Designing a minibinder for a CopG family protein

The target, a ribbon-helix-helix protein of the CopG family from Dadabacteria bacterium: MKELHIRLREEEFEYVSREAERRNITISEYIRLLIQSHTEDNKTAKAKLLLSSLPAHKRTRICQQILKKDKRKGQLEPYVEGILSKNPKAKAKEIYKALSDTFGVPITPNIRKMVRRIKKKFRERARYAEEKK

The starting binder, 76 residues long: SRAMRLVYEVFDLMDEVQDMAVDMGDRTSERELDEFFGILDYAVDNYPDNDETLIEVGEILRDEAREVKRRLRAAQ

The predicted pose of the binder on its target:
């Protein structure tokens, strides 16, 4: 095993110390998991980071929290856009089922709002294309 | 809760009715449902713990959405 010595700013050290303590792991292990989760798109390292921070019996809720983070919020939107690109008239019910099946998320008012916004975007795009013919 | 069960039922009804309006090319009904969604979204966003308000808004929007649905079915 190779050693790496780095200097952290105080706020960075406080952050990694809190996160490591909350997960009951060493600072070194926490940093190693972060690196693995970002350099290789390693789903195992990402799952370890999430599960170690929350009770294991709430897997569905854990997936929801990942999907609601700023970066993960954008993962739901591209998926819905993909559905509507192929079928601009996809029904709301069908999209909700696809989201639930694929991501294991409950269909909250915020998810419904996001789906309606994207559905409207694709309807207007289709109408504009039809009008230009 | 009873309030949120109603809210979800009304969201589902409004989704169904708007999908019908879009399929039939009824843009007036589609825009009416956009307004209904806006009202329900506002109520949920600003009064999440006020069951009385959520029930009142939900019942009003349910009645309005049912009326639009009847009009769309009559036009099929």
């Amino acid at each position: 095993m190779k050693e790496l010595h780095i200097r952290l700013r105080e706020e960075e050290f406080e952050y990694v110390s809190r996160e490591a303590e909350r997960r009951n792991i060493t600072i070194s292990e926490y940093i190693r998991l972060l690196i693995q989760s970002h350099t290789e798109d390693n789903k195992t390292a990402k799952a370890k980071l999430l599960l170690s921070s929350l009770p294991a019996h709430k897997r569905t809720r854990i997936c929801q929290q990942i999907l609601k983070k700023d970066k993960r919020k954008g993962q739901l939107e591209p998926y819905v856009e993909g559905i509507l690109s192929k079928n601009p008239k996809a029904k709301a019910k069908e999209i909700y089922k696809a989201l639930s099946d694929t991501f294991g998320v409950p269909i909250t008012p915020n998810i419904r709002k996001m789906v309606r916004r994207i559905k409207k975007k694709f309807r207007e795009r289709a109408r504009y294309a039809e009008e230009k013919k | 809760s009873r309030a949120m069960r109603l809210v979800y039922e009304v969201f589902d009804l409004m989704d169904e009715v708007q999908d019908m309006a879009v399929d039939m090319g009824d843009r007036t009904s589609e825009r009416e449902l956009d307004e209904f969604f806006g009202i329900l979204d506002y109520a949920v966003d600003n009064y999440p713990d006020n069951d009385e308000t959520l029930i009142e808004v939900g019942e009003i929007l349910r009645d309005e959405a049912r009326e639009v649905k009847r009009r769309l079915r009559a036009a099929q």

The site is mostly helical and rich in positive charge. It comprises the target's loop residue K91, along with A92, Y96, P109, R112, K113, R116, K119, K120, R123 and R127. The binder meets it with helices 1 and 2, largely through acidic side chains. All structures and binding changes here come from computer predictions, not measurements. Each mutant is compared with the baseline, the best design up to that point.

1. How is binding affected by Y8N+Y42N+E59K, where the binder's Y8 rests against the target's P109 and the other two positions have no lasting target contact? Predicted binding goes up, and this mutant becomes the baseline. N8 only grazes the target's R112, while N42 and K59 stay off the interface. The pose shifts, and the binder's F11 and D15 stop pressing on P109 and Y96, respectively. The aromatic ring at position 8 seems dispensable, but no single substitution can be credited.

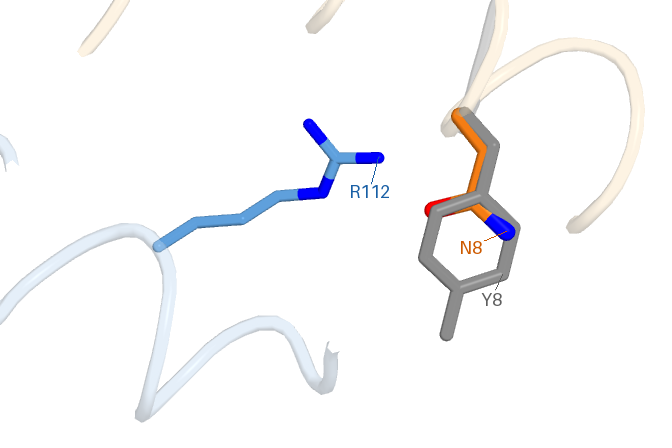
Y8N near the target's R112, with the old binder laid onto the new pose; in the close-ups, old side chains are gray, new ones orange and target residues blue. Here and below, any dashes link polar atoms that lie close in one sampled model; the text counts only contacts that most of the models share.

2. Weaker or stronger: the binder with T53I+E56T, two helix 3 positions that make no steady contact with the target? Weaker, in the prediction, so the baseline stays. Neither new side chain engages the target, and the contacts do not explain the loss.

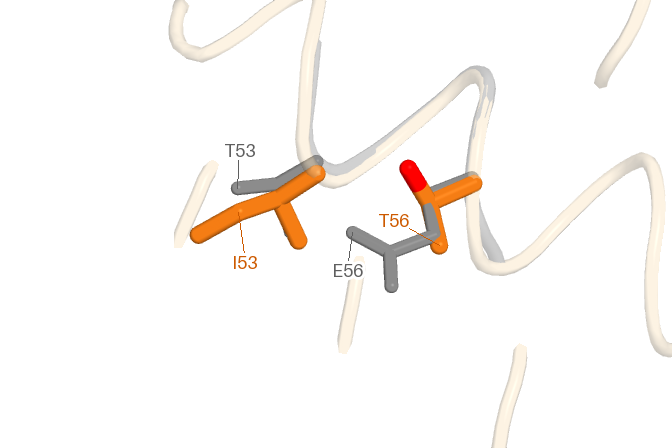
T53I+E56T, with no target residue close enough to be drawn.

3. The binder's D15 lies against the target's A92, hydrogen bonds to Y96 and forms a salt bridge with R112. Its Q18 brushes R123, and its D41 leans on K113 while pairing with R116. Is it true that D15E+Q18M+D41P would leave binding unaffected? No, predicted binding drops sharply, and the mutant cannot be placed reliably on the target. Proline removes a charge and tends to disrupt helices, while the longer glutamate may fit poorly among D15's partners.

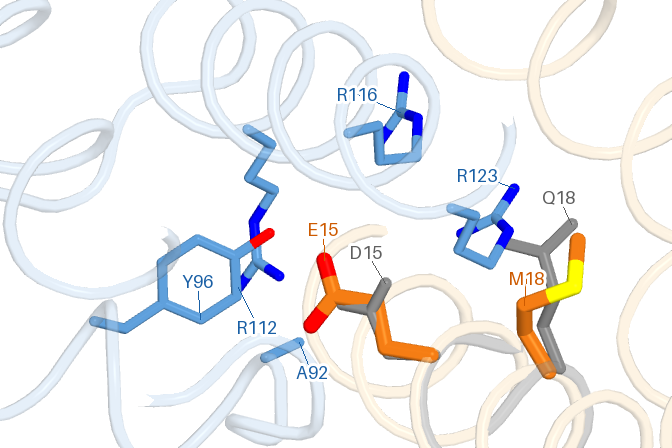
D15E+Q18M laid onto the earlier design's pose, with the target's A92, Y96, R112, R116 and R123.

4. How does binding respond to S29A+E32A+R71A, at positions in helices 2 and 3 with no regular target partner? It is predicted to be essentially unaffected, and the baseline is kept. The alanines also stay clear of the target. Alanine suits helices, and these side chains appear replaceable, at least as a group.

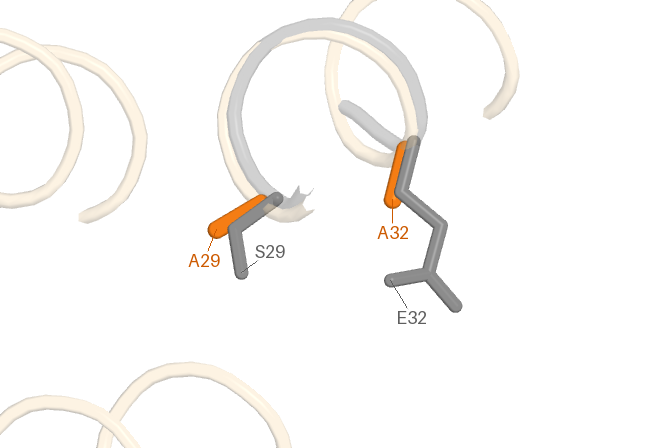
S29A+E32A, with no target residue within drawing range.

5. Weaker or stronger: F11Q+D12N+D23E, given that the binder's F11 lies along the target's R112, D12 forms a salt bridge with that arginine, and D23 forms one with K91? Much weaker, as modelled. Q11 still lies against R112, and both Q11 and N12 hydrogen bond to it, but E23 scarcely reaches K91. The binder's D15 regains its close fit with Y96. Neutral hydrogen bonds are probably a poor exchange for the aromatic ring and the salt bridges.

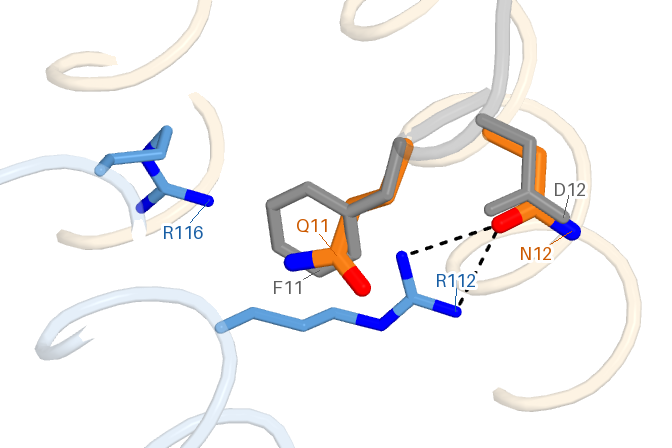
F11Q+D12N beside the target's R112 and R116.

6. Would N8S+F11H leave binding unaffected, when the binder's N8 only skims the target's R112 and F11 sits against it? No, computed binding falls steeply, and no dependable pose emerges. Since N8 makes so little contact, F11H is the likelier cause. Histidine is smaller and more polar than phenylalanine and may offer arginine a poorer surface, though the two substitutions are not tested apart.

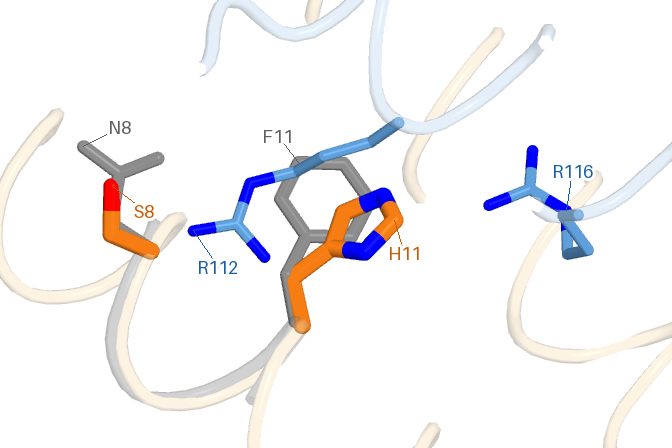
F11H+N8S with the target's R112 and R116.

7. What happens to binding with F36L+D41E, where the binder's F36 is off the interface and D41 touches the target's K113 and pairs with R116? Predicted binding goes down. E41 keeps both interactions, L36 remains out of contact, and the binder's D34 even adds a salt bridge to R116. The contacts give no clear reason for the decline. The longer acid may fit less well, or losing F36 may alter the binder's own packing.

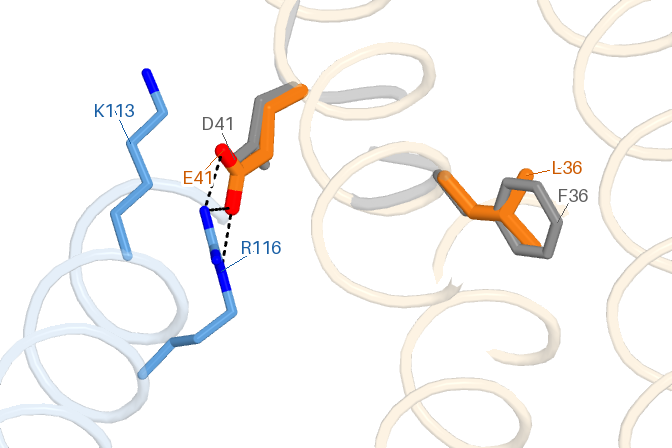
D41E+F36L with the target's K113 and R116.

8. Weaker or stronger: the binder with F11R+N46E+Y47E, which replaces the ring against the target's R112 and two noncontacting residues where helix 2 gives way to a loop? Far weaker by prediction, with the binder's placement left uncertain. An arginine at position 11 would bring positive charge up to R112, making repulsion a plausible cause. The two new glutamates could also disturb the end of the helix.

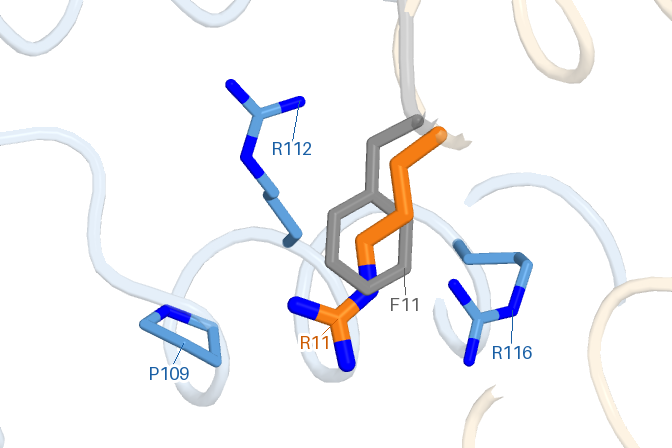
F11R with the target's P109, R112 and R116.

9. The binder's D19 rests on the target's K91, hydrogen bonds to the backbone of A92 and pairs with K119. D41 engages K113 and R116, and V44 sits against P109. Is it true that D19I+D41V+V44F would make no difference to binding? No, it is expected to drop a long way, and the model finds no trustworthy arrangement. Isoleucine and valine cannot reproduce the aspartates' polar bonds, and phenylalanine may be too bulky beside P109.

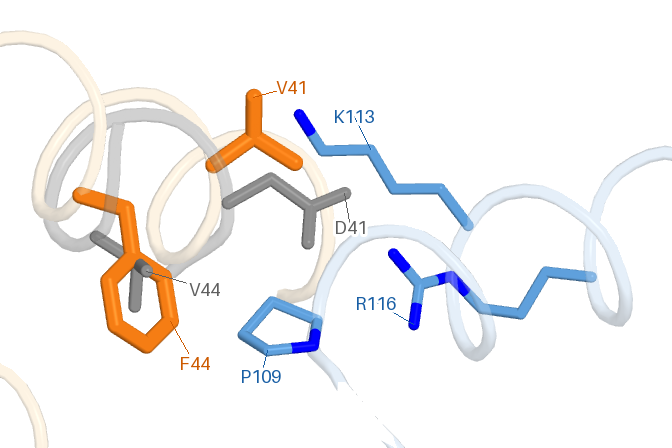
D41V+V44F laid onto the earlier design's pose, with the target's P109, K113 and R116.

10. How is binding affected by S29A+E56T+E67R, none of which replaces a residue in steady contact with the target? It goes up in the prediction, making this the new baseline. The new residues are also off the interface, so contacts do not account for the gain. S29A appeared in the neutral mutant 4 and E56T in the unfavorable mutant 2. That makes E67R a candidate, but the differing combinations leave the credit open.

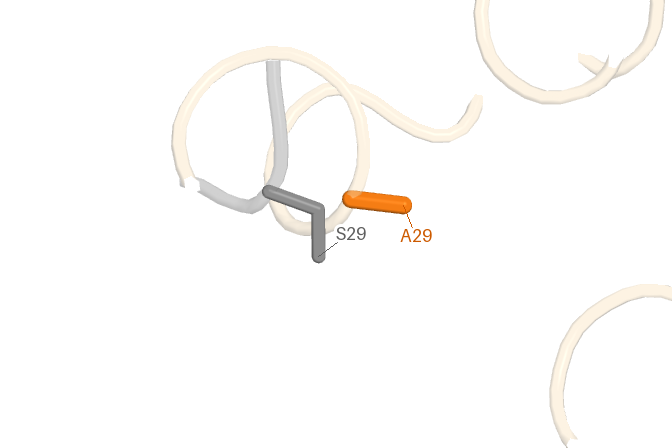
S29A, with no target residue near enough to show.

11. The binder's F11 lies on the target's R112, R27 lies against R127 despite their matching charges, and D45 pairs with K113. Weaker or stronger with F11W+R27E+D45R? Much weaker, the model predicts. W11 touches both P109 and R112, and E27 forms a salt bridge with R127. However, R45 sits near the target's positive K43 and K113, and the binder's V44 loses P109. Turning attraction into repulsion at position 45 may outweigh the new contacts, and the larger tryptophan may also be at fault.

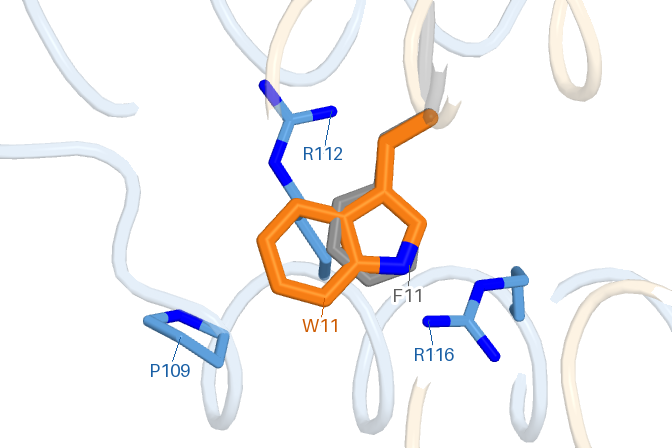
F11W with the target's P109, R112 and R116.

12. Would binding be unaffected by N8D+D19F+D41Y, which alters the binder's light contact with the target's R112, its links to K91, A92 and K119, and its hold on K113 and R116? No, predicted binding falls heavily, and the pose cannot be trusted. Bulky neutral rings replace two well-paired aspartates, and a new acid at the margin of the site seems unable to compensate.

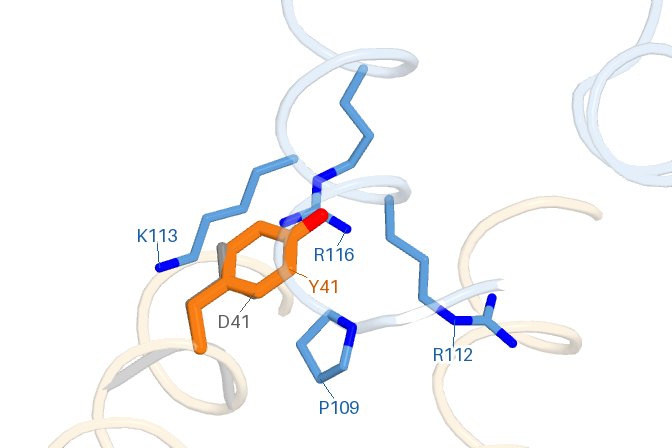
D41Y laid onto the earlier design's pose, with the target's P109, R112, K113 and R116.

13. How is binding changed by N8W+R27L+D41Y, where the binder's N8 grazes the target's R112, R27 adjoins R127, and D41 meets K113 and R116? Computed binding goes far down. In a shifted pose, W8 spreads over I107, T108, P109 and R112, and L27 stays against R127. Y41 touches K113 and R116 and hydrogen bonds to the K113 backbone. The binder's D15 closes in on Y96, and D34 gains salt bridges to R116 and R123. This extra contact does not pay off, perhaps because position 41 loses its charge or the large rings displace the binder.

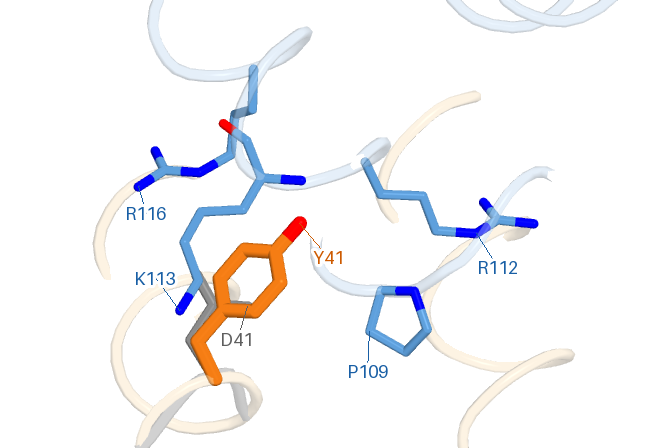
D41Y with the target's P109, R112, K113 and R116, the old binder laid onto the new pose.

14. Weaker or stronger: the binder with F36Y+E64K, at positions in helices 2 and 3 that have no consistent target contact? Stronger, as predicted, and both substitutions enter the baseline. Neither Y36 nor K64 engages the target, so any benefit is presumably indirect. As in mutants 1 and 10, a helix 3 glutamate becomes basic, which might ease repulsion within this very acidic binder. No mutant tests that idea alone.

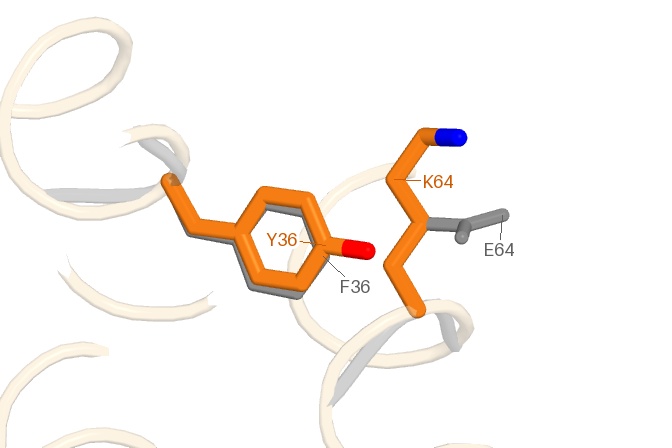
F36Y+E64K, with no target residue close enough to appear.

15. Is it true that D19M+D41A would leave binding unaffected, given the bonds from the binder's D19 to the target's A92 and K119, and from D41 to R116? No, modelled binding drops greatly. M19 and A41 still touch K91 and K113, respectively, as the aspartates did, but their polar bonds are gone. The pose shifts and the binder's D23 loses its salt bridge to K91, although D12 now meets K93 and D34 pairs with R116. Nonpolar contact alone appears insufficient for at least one of these positions.

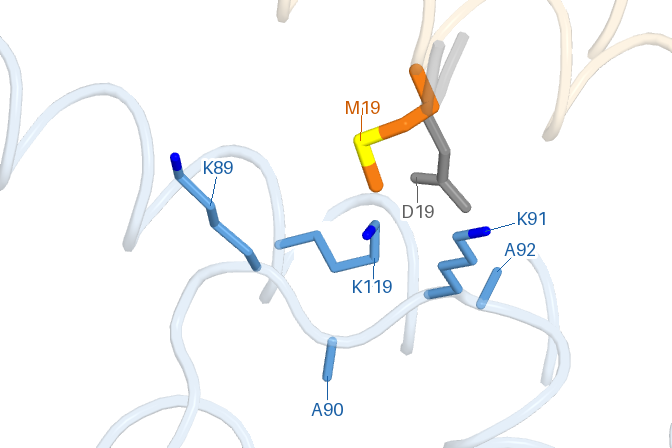
D19M with the target's K89, A90, K91, A92 and K119.

16. What does D12Y+F37Y+D45I do to binding, when the binder's D12 and D45 pair with the target's R112 and K113, and F37 lies against R116? Predicted binding goes down by a wide margin. Y37 keeps the R116 contact, but Y12 merely brushes K93 and I45 has no lasting partner. The binder's D15 also loses its bonds to Y96 and R112, and D19 its bond to the A92 backbone. Removing the acids probably loosens the neighboring network too.

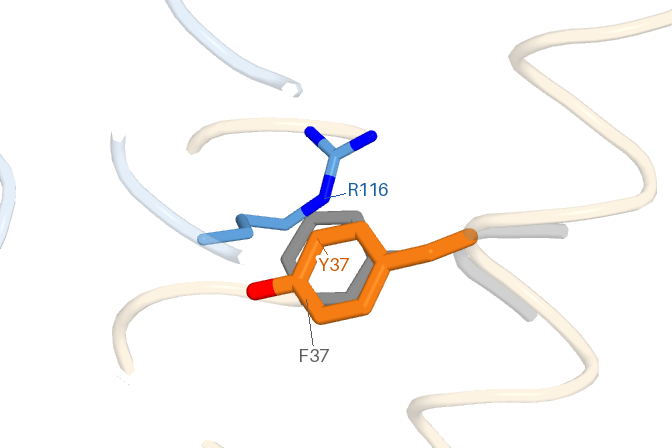
F37Y beside the target's R116.

The best design overall is mutant 14, which carries Y8N+Y42N+E59K, S29A+E56T+E67R and F36Y+E64K. It has a confidently modelled interface and is predicted to bind far better than the starting binder.

Its sequence: SRAMRLVNEVFDLMDEVQDMAVDMGDRTAERELDEYFGILDNAVDNYPDNDETLITVGKILRDKARRVKRRLRAAQ

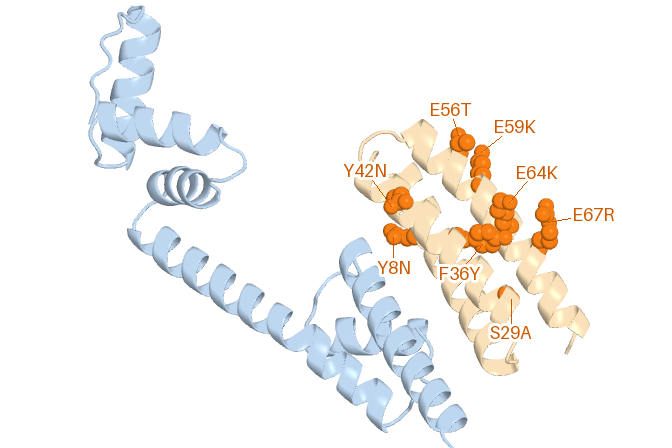
The final complex, with the target pale blue, the binder pale orange and the side chains that differ from the start as orange spheres.

What does this target want from a binder? The predictions favor an acidic face matched to its lysines and arginines. On helix 1, the binder's D12 and D15 pair with R112, D15 also bonds to Y96, D19 holds K119 and the A92 backbone, and D23 pairs with K91. On helix 2, E30 pairs with R123 and R127, D34 with K120, D41 with R116, and D45 with K113. Nonpolar side chains complete the fit, with F11 on R112, V22 on R123, F37 on R116 and V44 on P109. V22, E30 and D34 are never varied, so their importance rests on the modelled contacts alone.

The predictions favor keeping phenylalanine at position 11 and the interface aspartates, since every mutant that changes them fares worse, though always with several substitutions at once. They argue against trading those acids for neutral or bulky residues, placing positive charge opposite R112 or K113, and putting proline in a contact helix. The predicted gains come from combinations at the edge of the interface or away from it, each including a basic residue in place of a helix 3 glutamate, with the charge pairs left intact.